A tyrosine on a helix is the landmark of this site on a TetR family transcriptional regulator from Lysinibacillus. The binder is a nanobody. Nothing here is measured in the laboratory: all structures and effects on binding are a model's predictions.

Target sequence: MEASMKKKEEERKKQIMKAAFDAVSKLGYDNVTLQDIANHANVSKGVVHYYFTSKQNILLELLESTTNKIYSFEIKEIAKYETAIEKLHAYLNAVFVSPQDNKKFYRVYLDFLAQANGNEAYKKINLKFYENCWGIGQEIIKLGQHEGVFCQDMDSLASAKMMRAMIDGSLIQWLTDDLKEQHQYYKETCLNSILKLLKT

Starting nanobody: QVQLVETGGGLVQPGGSLRLSCTASGFTSTIRAMTWYRQAPGKQRELVAVILINNDDTNYTDSVRGRFTISRDNTKNMVYLQMNSLKPEDTAVYYCNVFLSASWGQGTQVTVSS

The predicted pose of the binder on its target:
């Protein structure tokens, strides 16, 4: 009974966060209300307040949960391969996962970045997300340097930061490009540019 | 350099259990994840399980999900693989690693047969 009740509470919390993700993706953070989230989740506003203290708290928990899932997925995909080049391909494939998922995520993530400038809690979560991305990139670069396939003179952390910047820039430009069949083009172009950067 | 020592392998009948242990040392940067891999004869090394250090989130390859459990002791830099309901296809040399290390240990042999 206690395990069943705890499972129901976790399912309810996930339901509300999924509804919040969908609502923010559709309406934008500034336009969405707690009532909108409750309506999307098919629960009362009182139920939303039982699990979350505010709209800000929902977005913080949503982004923390989502970025942790992204991080876990990326690590799993990269771990399947042995060489730095293969791991880099796996990383880019994991980041450019699909037009649908990338569209939803980046719509919400851009709103989150706008909030991070004026909010320390958002800033901390975003910094952790960046540090995770930079860390994965740096470790792939270091592995390729050890293998002799990437440039030895290169600062691996600085290059990992530029790698993340290229990925974000590519996906942000793709998001505002109305041609979703172009997602593969952005992935391939980004990967090729990253490879040129690392091999220089 | 990173050093990895795997232990706990052995011969076991189908349906049996084993618990593998791994000690990791010699790393100079933050460990992001610890992993178990396996390599069956004539096959490439494949991922079995991963545990993320920051929150203990886990993930498993499909063939072991529900039967294997990865865990760790953060105070000792040890990782474990509890393997239950073992099948002949689980026969392999098992390796642990820290995420993106270029170094490998000797591994530990697991053999599942009648």
């Amino acid at each position: 009974m206690e395990a069943s009740m705890k499972k129901k509470e976790e399912e309810r919390k996930k339901q509300i966060m999924k509804a919040a993700f969908d609502a923010v993706s559709k309406l934008g953070y500034d336009n969405v209300t707690l009532q909108d989230i409750a309506n999307h989740a098919n629960v009362s506003k009182g139920v939303v307040h039982y699990y979350f203290t505010s709209k800000q708290n929902i977005l913080l928990e949503l982004l923390e949960s989502t970025t942790n899932k992204i991080y876990s997925f990326e690590i799993k995909e990269i771990a399947k391969y042995e060489t730095a080049i293969e791991k880099l391909h796996a990383y880019l494939n994991a980041v450019f996962v699909s037009p649908q998922d990338n569209k939803k995520f980046y719509r919400v993530y851009l709103d989150f970045l706008a909030q991070a400038n004026g909010n320390e809690a958002y800033k901390k979560i975003n910094l952790k997300f960046y540090e995770n991305c930079w860390g994965i990139g740096q470790e792939i670069i270091k592995l390729g340097q050890h293998e002799g396939v990437f440039c030895q003179d290169m600062d691996s952390l600085a290059s990992a930061k530029m790698m993340r910047a290229m990925i974000d820039g590519s996906l942000i430009q793709w998001l505002t490009d109305d041609l979703k069949e172009q997602h593969q083009y952005y992935k391939e172009t980004c990967l090729n540019s990253i490879l040129k950067l690392l091999k220089t | 350099q990173v050093q990895l020592v795997e232990t706990g392998g052995g011969l076991v009948q189908p349906g049996g259990s084993l618990r593998l242990s791994c000690t990791a040392s010699g790393f100079t940067s933050t460990i992001r994840a610890m992993t178990w891999y396996r390599q069956a004869p004539g096959k490439q090394r494949e991922l079995v399980a991963v545990i993320l250090i920051n929150n203990d989130d886990t993930n498993y390859t499909d063939s072991v999900r529900g039967r294997f459990t990865i865990s760790r002791d953060n105070t000792k830099n040890m990782v474990y693989l509890q393997m239950n309901s073992l099948k002949p296809e689980d026969t392999a040399v098992y390796y642990c690693n820290v995420f993106l290390s270029a170094s490998w240990g000797q591994g530990t042999q697991v053999t599942v047969s009648s």

Numbering runs sequentially along each chain, not by an antibody scheme. The site comprises target residues within 68–87, including that tyrosine, Tyr71, and within 131–146; all other residues named are the binder's. Each candidate is built on and compared with the baseline, the best design so far.

## Candidate 1

What does A102P do in CDR3?

Result: It ranks better and becomes the baseline. Proline touches the target's His146, as alanine does, so the gain may come from a stiffer loop. Elsewhere, the binder's Asp57 gains a salt bridge to the target's Lys76.

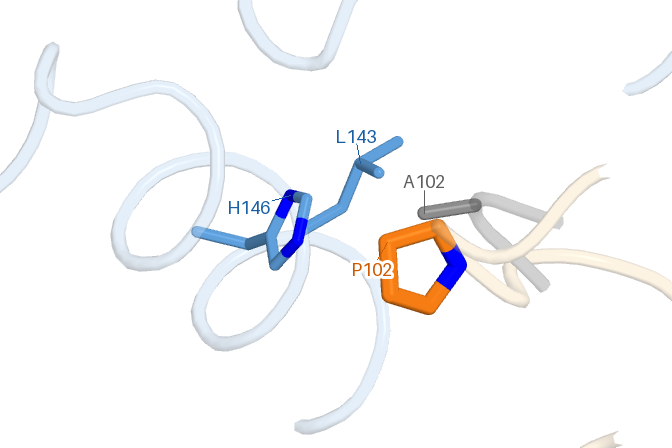
A102P near the target's Leu143 and His146, with the old side chain gray, the new one orange and target residues blue. Here and below, any dashes link polar atoms that lie close in one sampled model; only those that persist from model to model count as bonds in the text.

## Candidate 2

How does R32G fare in CDR1?

Result: It ranks far worse. Arg32 hydrogen-bonds to the target's Tyr71 and lies against both that residue and Gly135. Glycine offers only a backbone hydrogen bond to Tyr71, which suggests that the long side chain's packing matters.

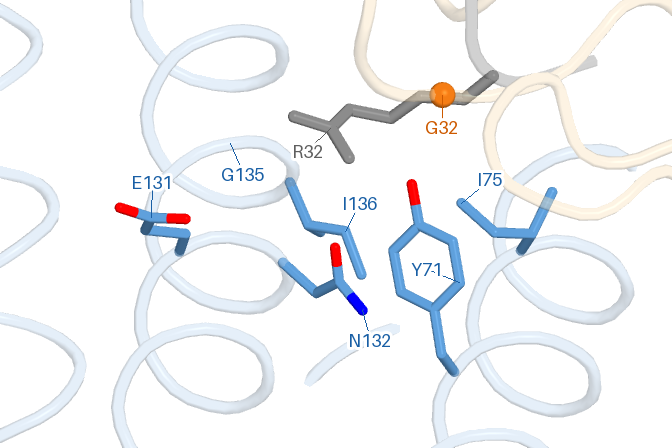
R32G with the target's Tyr71, Ile75 and Gly135.

## Candidate 3

What comes of R32S/F99I/L100E?

Result: The candidate underperforms badly in silico. Ser32 hydrogen-bonds to the target's Glu139 but leaves Tyr71. In CDR3, Ile99 loses phenylalanine's contacts with Ile75 and Ala79, while Glu100 gives up Lys87 and Ile140 and touches only the like-charged Glu139. Any of these could contribute.

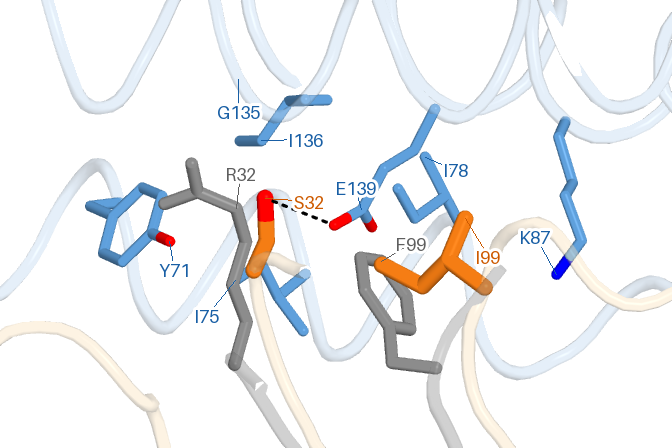
R32S/F99I with the target's Tyr71, Ile75, Ile78 and Glu139.

## Candidate 4

How does L52A/D57G/L100E compare?

Result: It ranks far worse, and the model cannot place it reliably. The swaps trim CDR2's Leu52, which meets the target's Ser72, Ile75 and Lys76, remove Asp57's salt bridge, and put an acid near Glu139. Their separate costs are unknown.

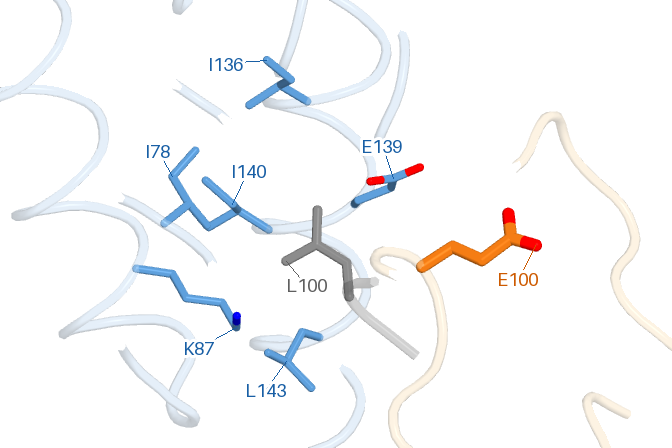
L100E with the target's Lys87, Glu139 and Ile140.

## Candidate 5

What happens with A33V/F99H/P102N?

Result: This falls to a far worse rank, with no dependable binding geometry. In the baseline, Ala33 grazes the target's Ile75, Phe99 covers Ile75, Ile78 and Ala79, and Pro102 meets His146. Polar histidine may suit that nonpolar patch poorly, but it is not tested alone.

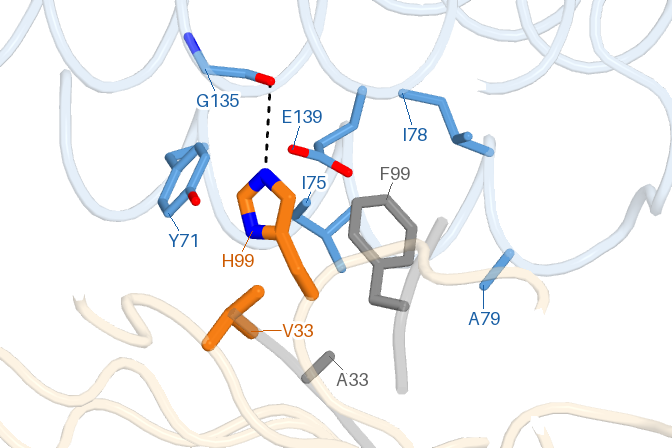
A33V/F99H with the target's Ile75, Ile78 and Ala79.

## Candidate 6

Where does N59H/P102S rank?

Result: About level with the baseline, which stays. CDR2's His59 rests against the target's Lys76 as asparagine does, and Ser102 only brushes Leu143 and His146. Both positions seem to allow some variation.

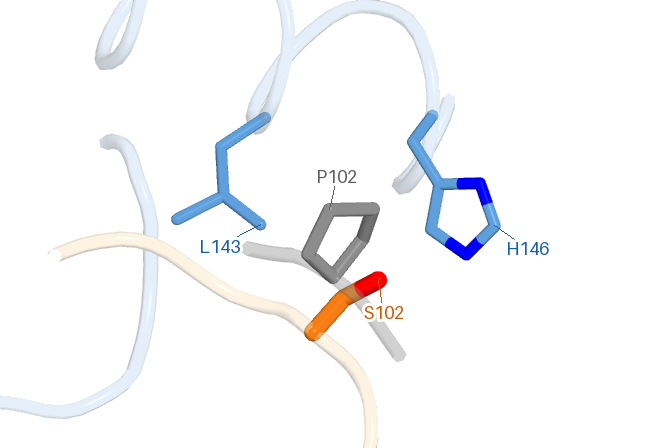
P102S with the target's Leu143 and His146.

## Candidate 7

What is the effect of A33F/L52W/P102T?

Result: It underperforms by a wide margin in silico, and its placement is uncertain. Ala33 and Leu52 both adjoin the target's Ile75, so large aromatic replacements plausibly crowd that helix, though no reliable contacts confirm this.

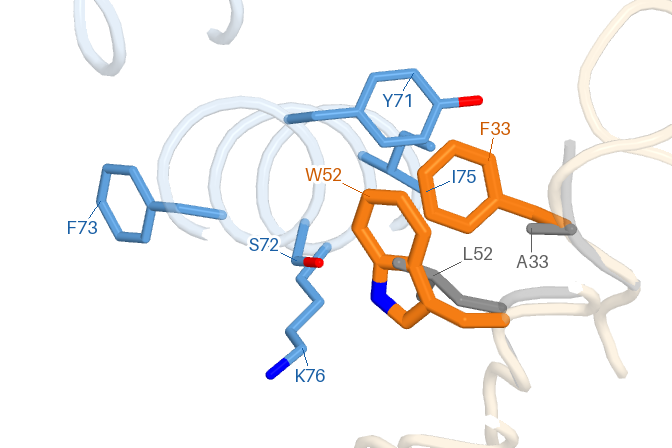
A33F/L52W, laid onto the baseline's pose, with the target's Tyr71, Ser72, Ile75 and Lys76.

## Candidate 8

How does A33V/N54L/N59Y perform?

Result: It ranks far worse. Val33 presses closer to the target's Ile75, CDR2's Leu54 reaches Asn68, and Tyr59 keeps the Lys76 contact. However, the unchanged Arg32 loses its hold on Tyr71, perhaps displaced by a bulkier neighbor at 33.

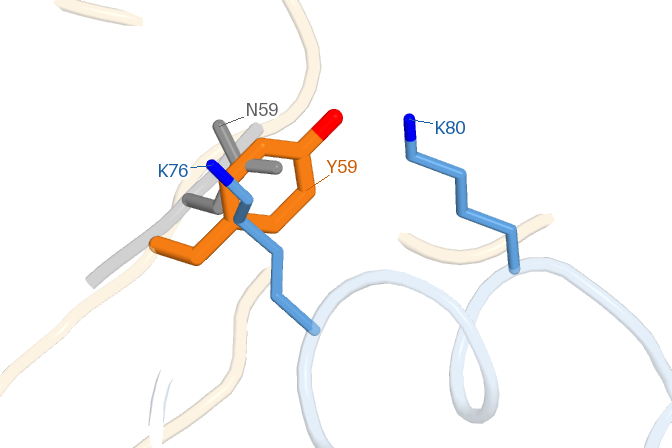
N59Y with the target's Lys76 and Lys80.

## Candidate 9

What does R32P/T35I do in CDR1?

Result: The pair substantially underperforms the baseline in silico. Pro32 meets the target's Tyr71 and Ile75, but lacks arginine's hydrogen bond and its reach to Gly135, the likelier cause. Ile35, like threonine, only skims Ala79.

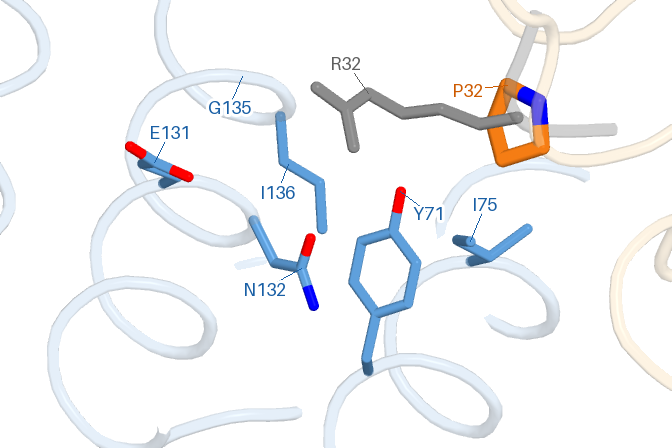
R32P with the target's Tyr71, Ile75 and Gly135.

## Candidate 10

What follows from R32T/L52I/N55F?

Result: The design ranks worse. Thr32 touches the target's Tyr71 but loses the hydrogen bond and Gly135. Ile52 preserves leucine's contacts, and CDR2's Phe55 trades a faint Ser72 contact for Asn68 and Tyr71. That added packing may soften the loss of arginine.

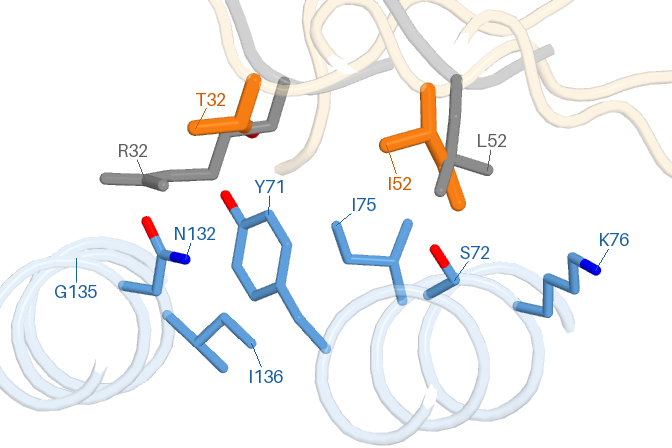
R32T/L52I with the target's Tyr71, Ser72, Ile75 and Lys76.

## Candidate 11

How does L100R fare alone?

Result: Its rank is far worse. Leu100 lies among the target's Lys87, Glu139 and Ile140, whereas arginine retains only Glu139, without a salt bridge. Despite its charged rim, this pocket appears to want a hydrophobic occupant.

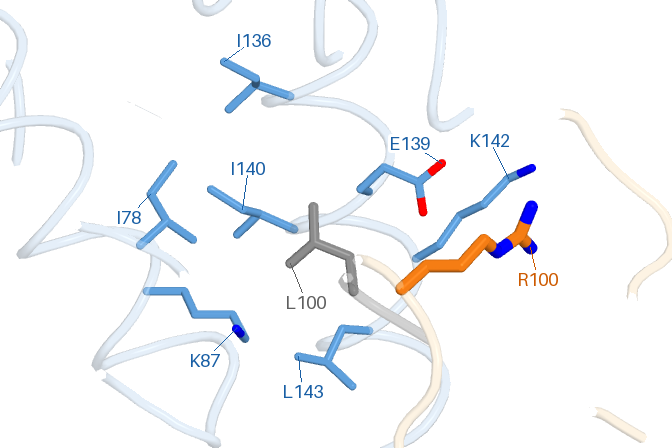
L100R with the target's Lys87, Glu139 and Ile140.

## Candidate 12

What does V50I/P102T bring?

Result: The ranking is essentially unchanged, and the baseline stands. In CDR2, Ile50 exchanges valine's contact with the target's Ala79 for Ile75 and Lys76, while Thr102 maintains His146. These modest changes seem to be accommodated.

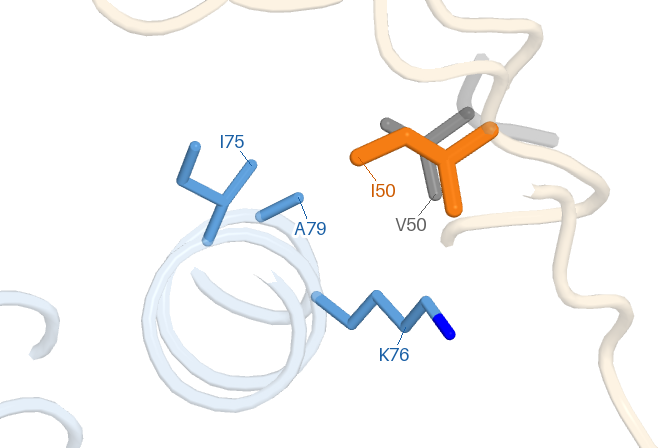
V50I with the target's Ile75, Lys76 and Ala79.

## Candidate 13

How does R32Q/N55E/P102L turn out?

Result: It ranks far worse. Gln32 touches the target's Tyr71 but reproduces neither arginine's hydrogen bond nor its Gly135 contact. Glu55 finds no lasting partner, Leu102 shifts from His146 to Leu143, and Leu100 slips off Ile140. The losses span the interface, so no single swap can be blamed.

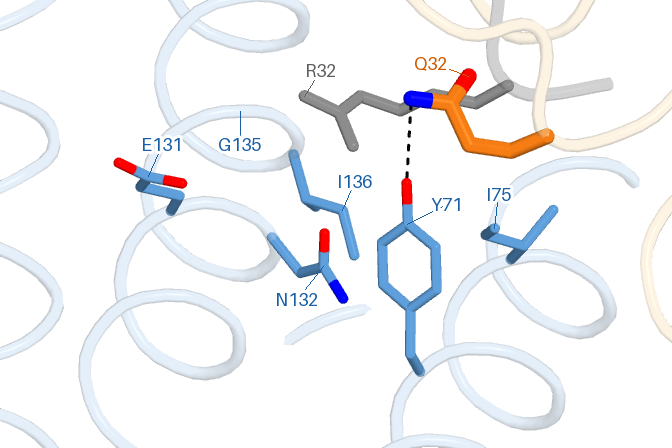
R32Q with the target's Tyr71, Ile75 and Gly135.

## Candidate 14

What about P102Q alone?

Result: It underperforms in silico. Glutamine still meets the target's His146, and Arg32 gains a salt bridge to Glu139, although the framework's Arg45 loses packing against Glu82. The contacts do not clearly explain the decline.

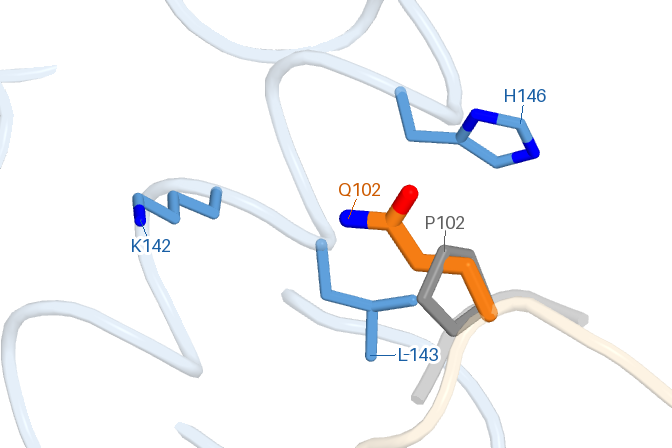
P102Q with the target's Lys142, Leu143 and His146.

## Candidate 15

Where does I53T/N54L/F99L land?

Result: It outperforms the baseline in silico and replaces it. Leu54 settles against the target's Asn68 and Tyr71, where asparagine only grazes Tyr71. Leu99 keeps Ile75 and Ala79 but releases Ile78, and Arg32 adds Ile75. Position 53 has no persistent contact before or after. Better packing around Tyr71 is a plausible cause, but Leu54 also appears in candidate 8 and cannot take sole credit.

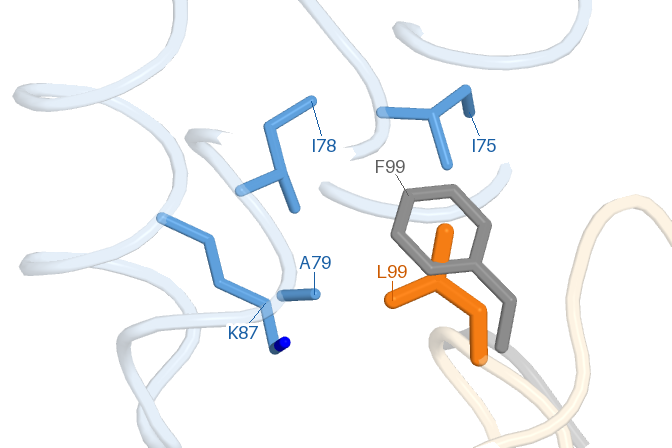
F99L with the target's Ile75, Ile78 and Ala79.

## Candidate 16

What does V50H do?

Result: It ranks far worse. Histidine moves from the target's Ala79 to Ile75 and Lys76, and Arg32 loses its Tyr71 hydrogen bond and its Ile75 contact. Isoleucine makes the same move without evident harm in candidate 12, so the ring's shape or polarity is probably responsible.

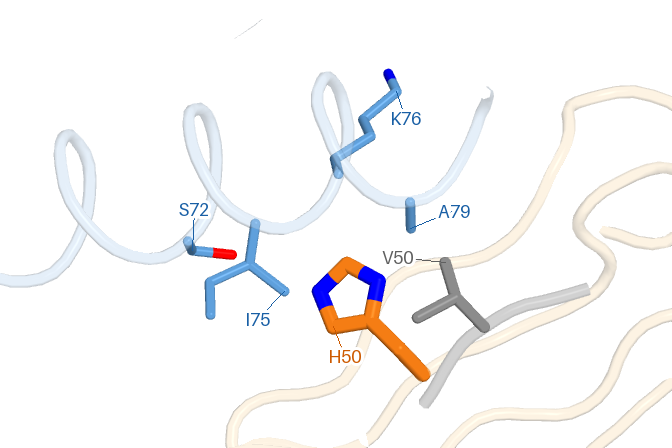
V50H with the target's Ile75, Lys76 and Ala79.

## Candidate 17

How does L52V/L100F compare?

Result: The pair ranks better and is carried forward as the baseline. Phe100 keeps the target's Lys87, Glu139 and Ile140 and adds Ile78 and Ile136, apparently filling the pocket more completely. Val52 retains leucine's partners, Asp57 gains a hydrogen bond to Ser72, and Leu99 reaches Ile78. Either swap may contribute.

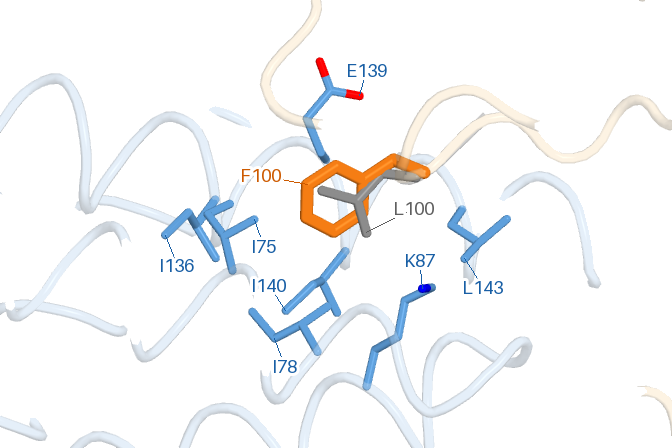
L100F with the target's Ile78, Lys87, Ile136, Glu139 and Ile140.

## Candidate 18

What is the outcome of D57W/F100K?

Result: It underperforms heavily in silico. Trp57 touches the target's Ser72 and Lys76 but forfeits aspartate's hydrogen bond and salt bridge. Lys100 keeps only Glu139, abandoning the isoleucines, much as arginine does at this position. Both losses probably count.

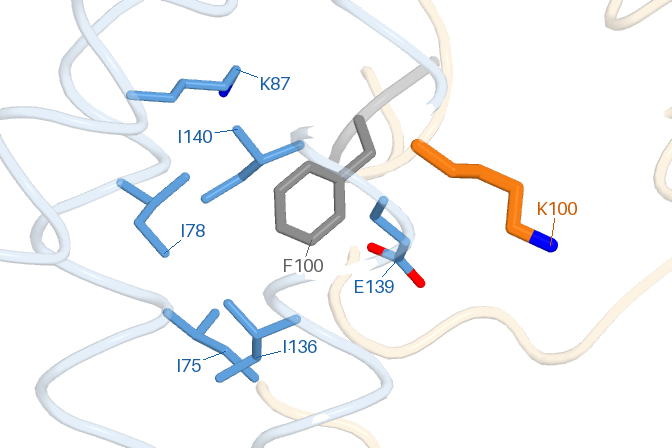
F100K with the target's Ile78, Ile136, Glu139 and Ile140.

## What the target wants

The best design overall is candidate 17, carrying L52V/I53T/N54L/F99L/L100F/A102P. It ranks far better than the start, and its interface is predicted with confidence.

Final nanobody: QVQLVETGGGLVQPGGSLRLSCTASGFTSTIRAMTWYRQAPGKQRELVAVIVTLNDDTNYTDSVRGRFTISRDNTKNMVYLQMNSLKPEDTAVYYCNVLFSPSWGQGTQVTVSS

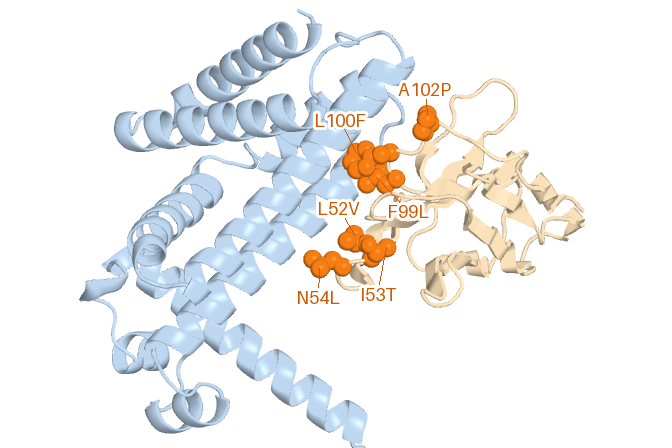
The whole final complex, with the target pale blue, the binder pale orange and side chains that differ from the start as orange spheres.

The predictions favor two anchors. One is Arg32, which hydrogen-bonds to the target's Tyr71 and reaches Gly135; every candidate replacing it ranks worse. The other is a large hydrophobic residue at 100, phenylalanine in the best design, set among the target's Ile78, Ile136 and Ile140. Candidates with either charge there fare poorly.

Along the target helix from Asn68 to Ala79, the predictions favor moderate nonpolar side chains at binder positions 50, 52, 54 and 99, with Asp57 pairing with Ser72 and Lys76. Proline suits 102, where serine and threonine also seem acceptable but glutamine does not. The untested framework contacts, Tyr37 to the backbone of the target's Ala79 and Arg45 to Glu82, complete the modelled interface.

Beyond protecting the anchors, the predictions argue against histidine at 50 and, more tentatively because these swaps come only in combinations, against enlarging Ala33, putting tryptophan at 52 or removing the acid at 57.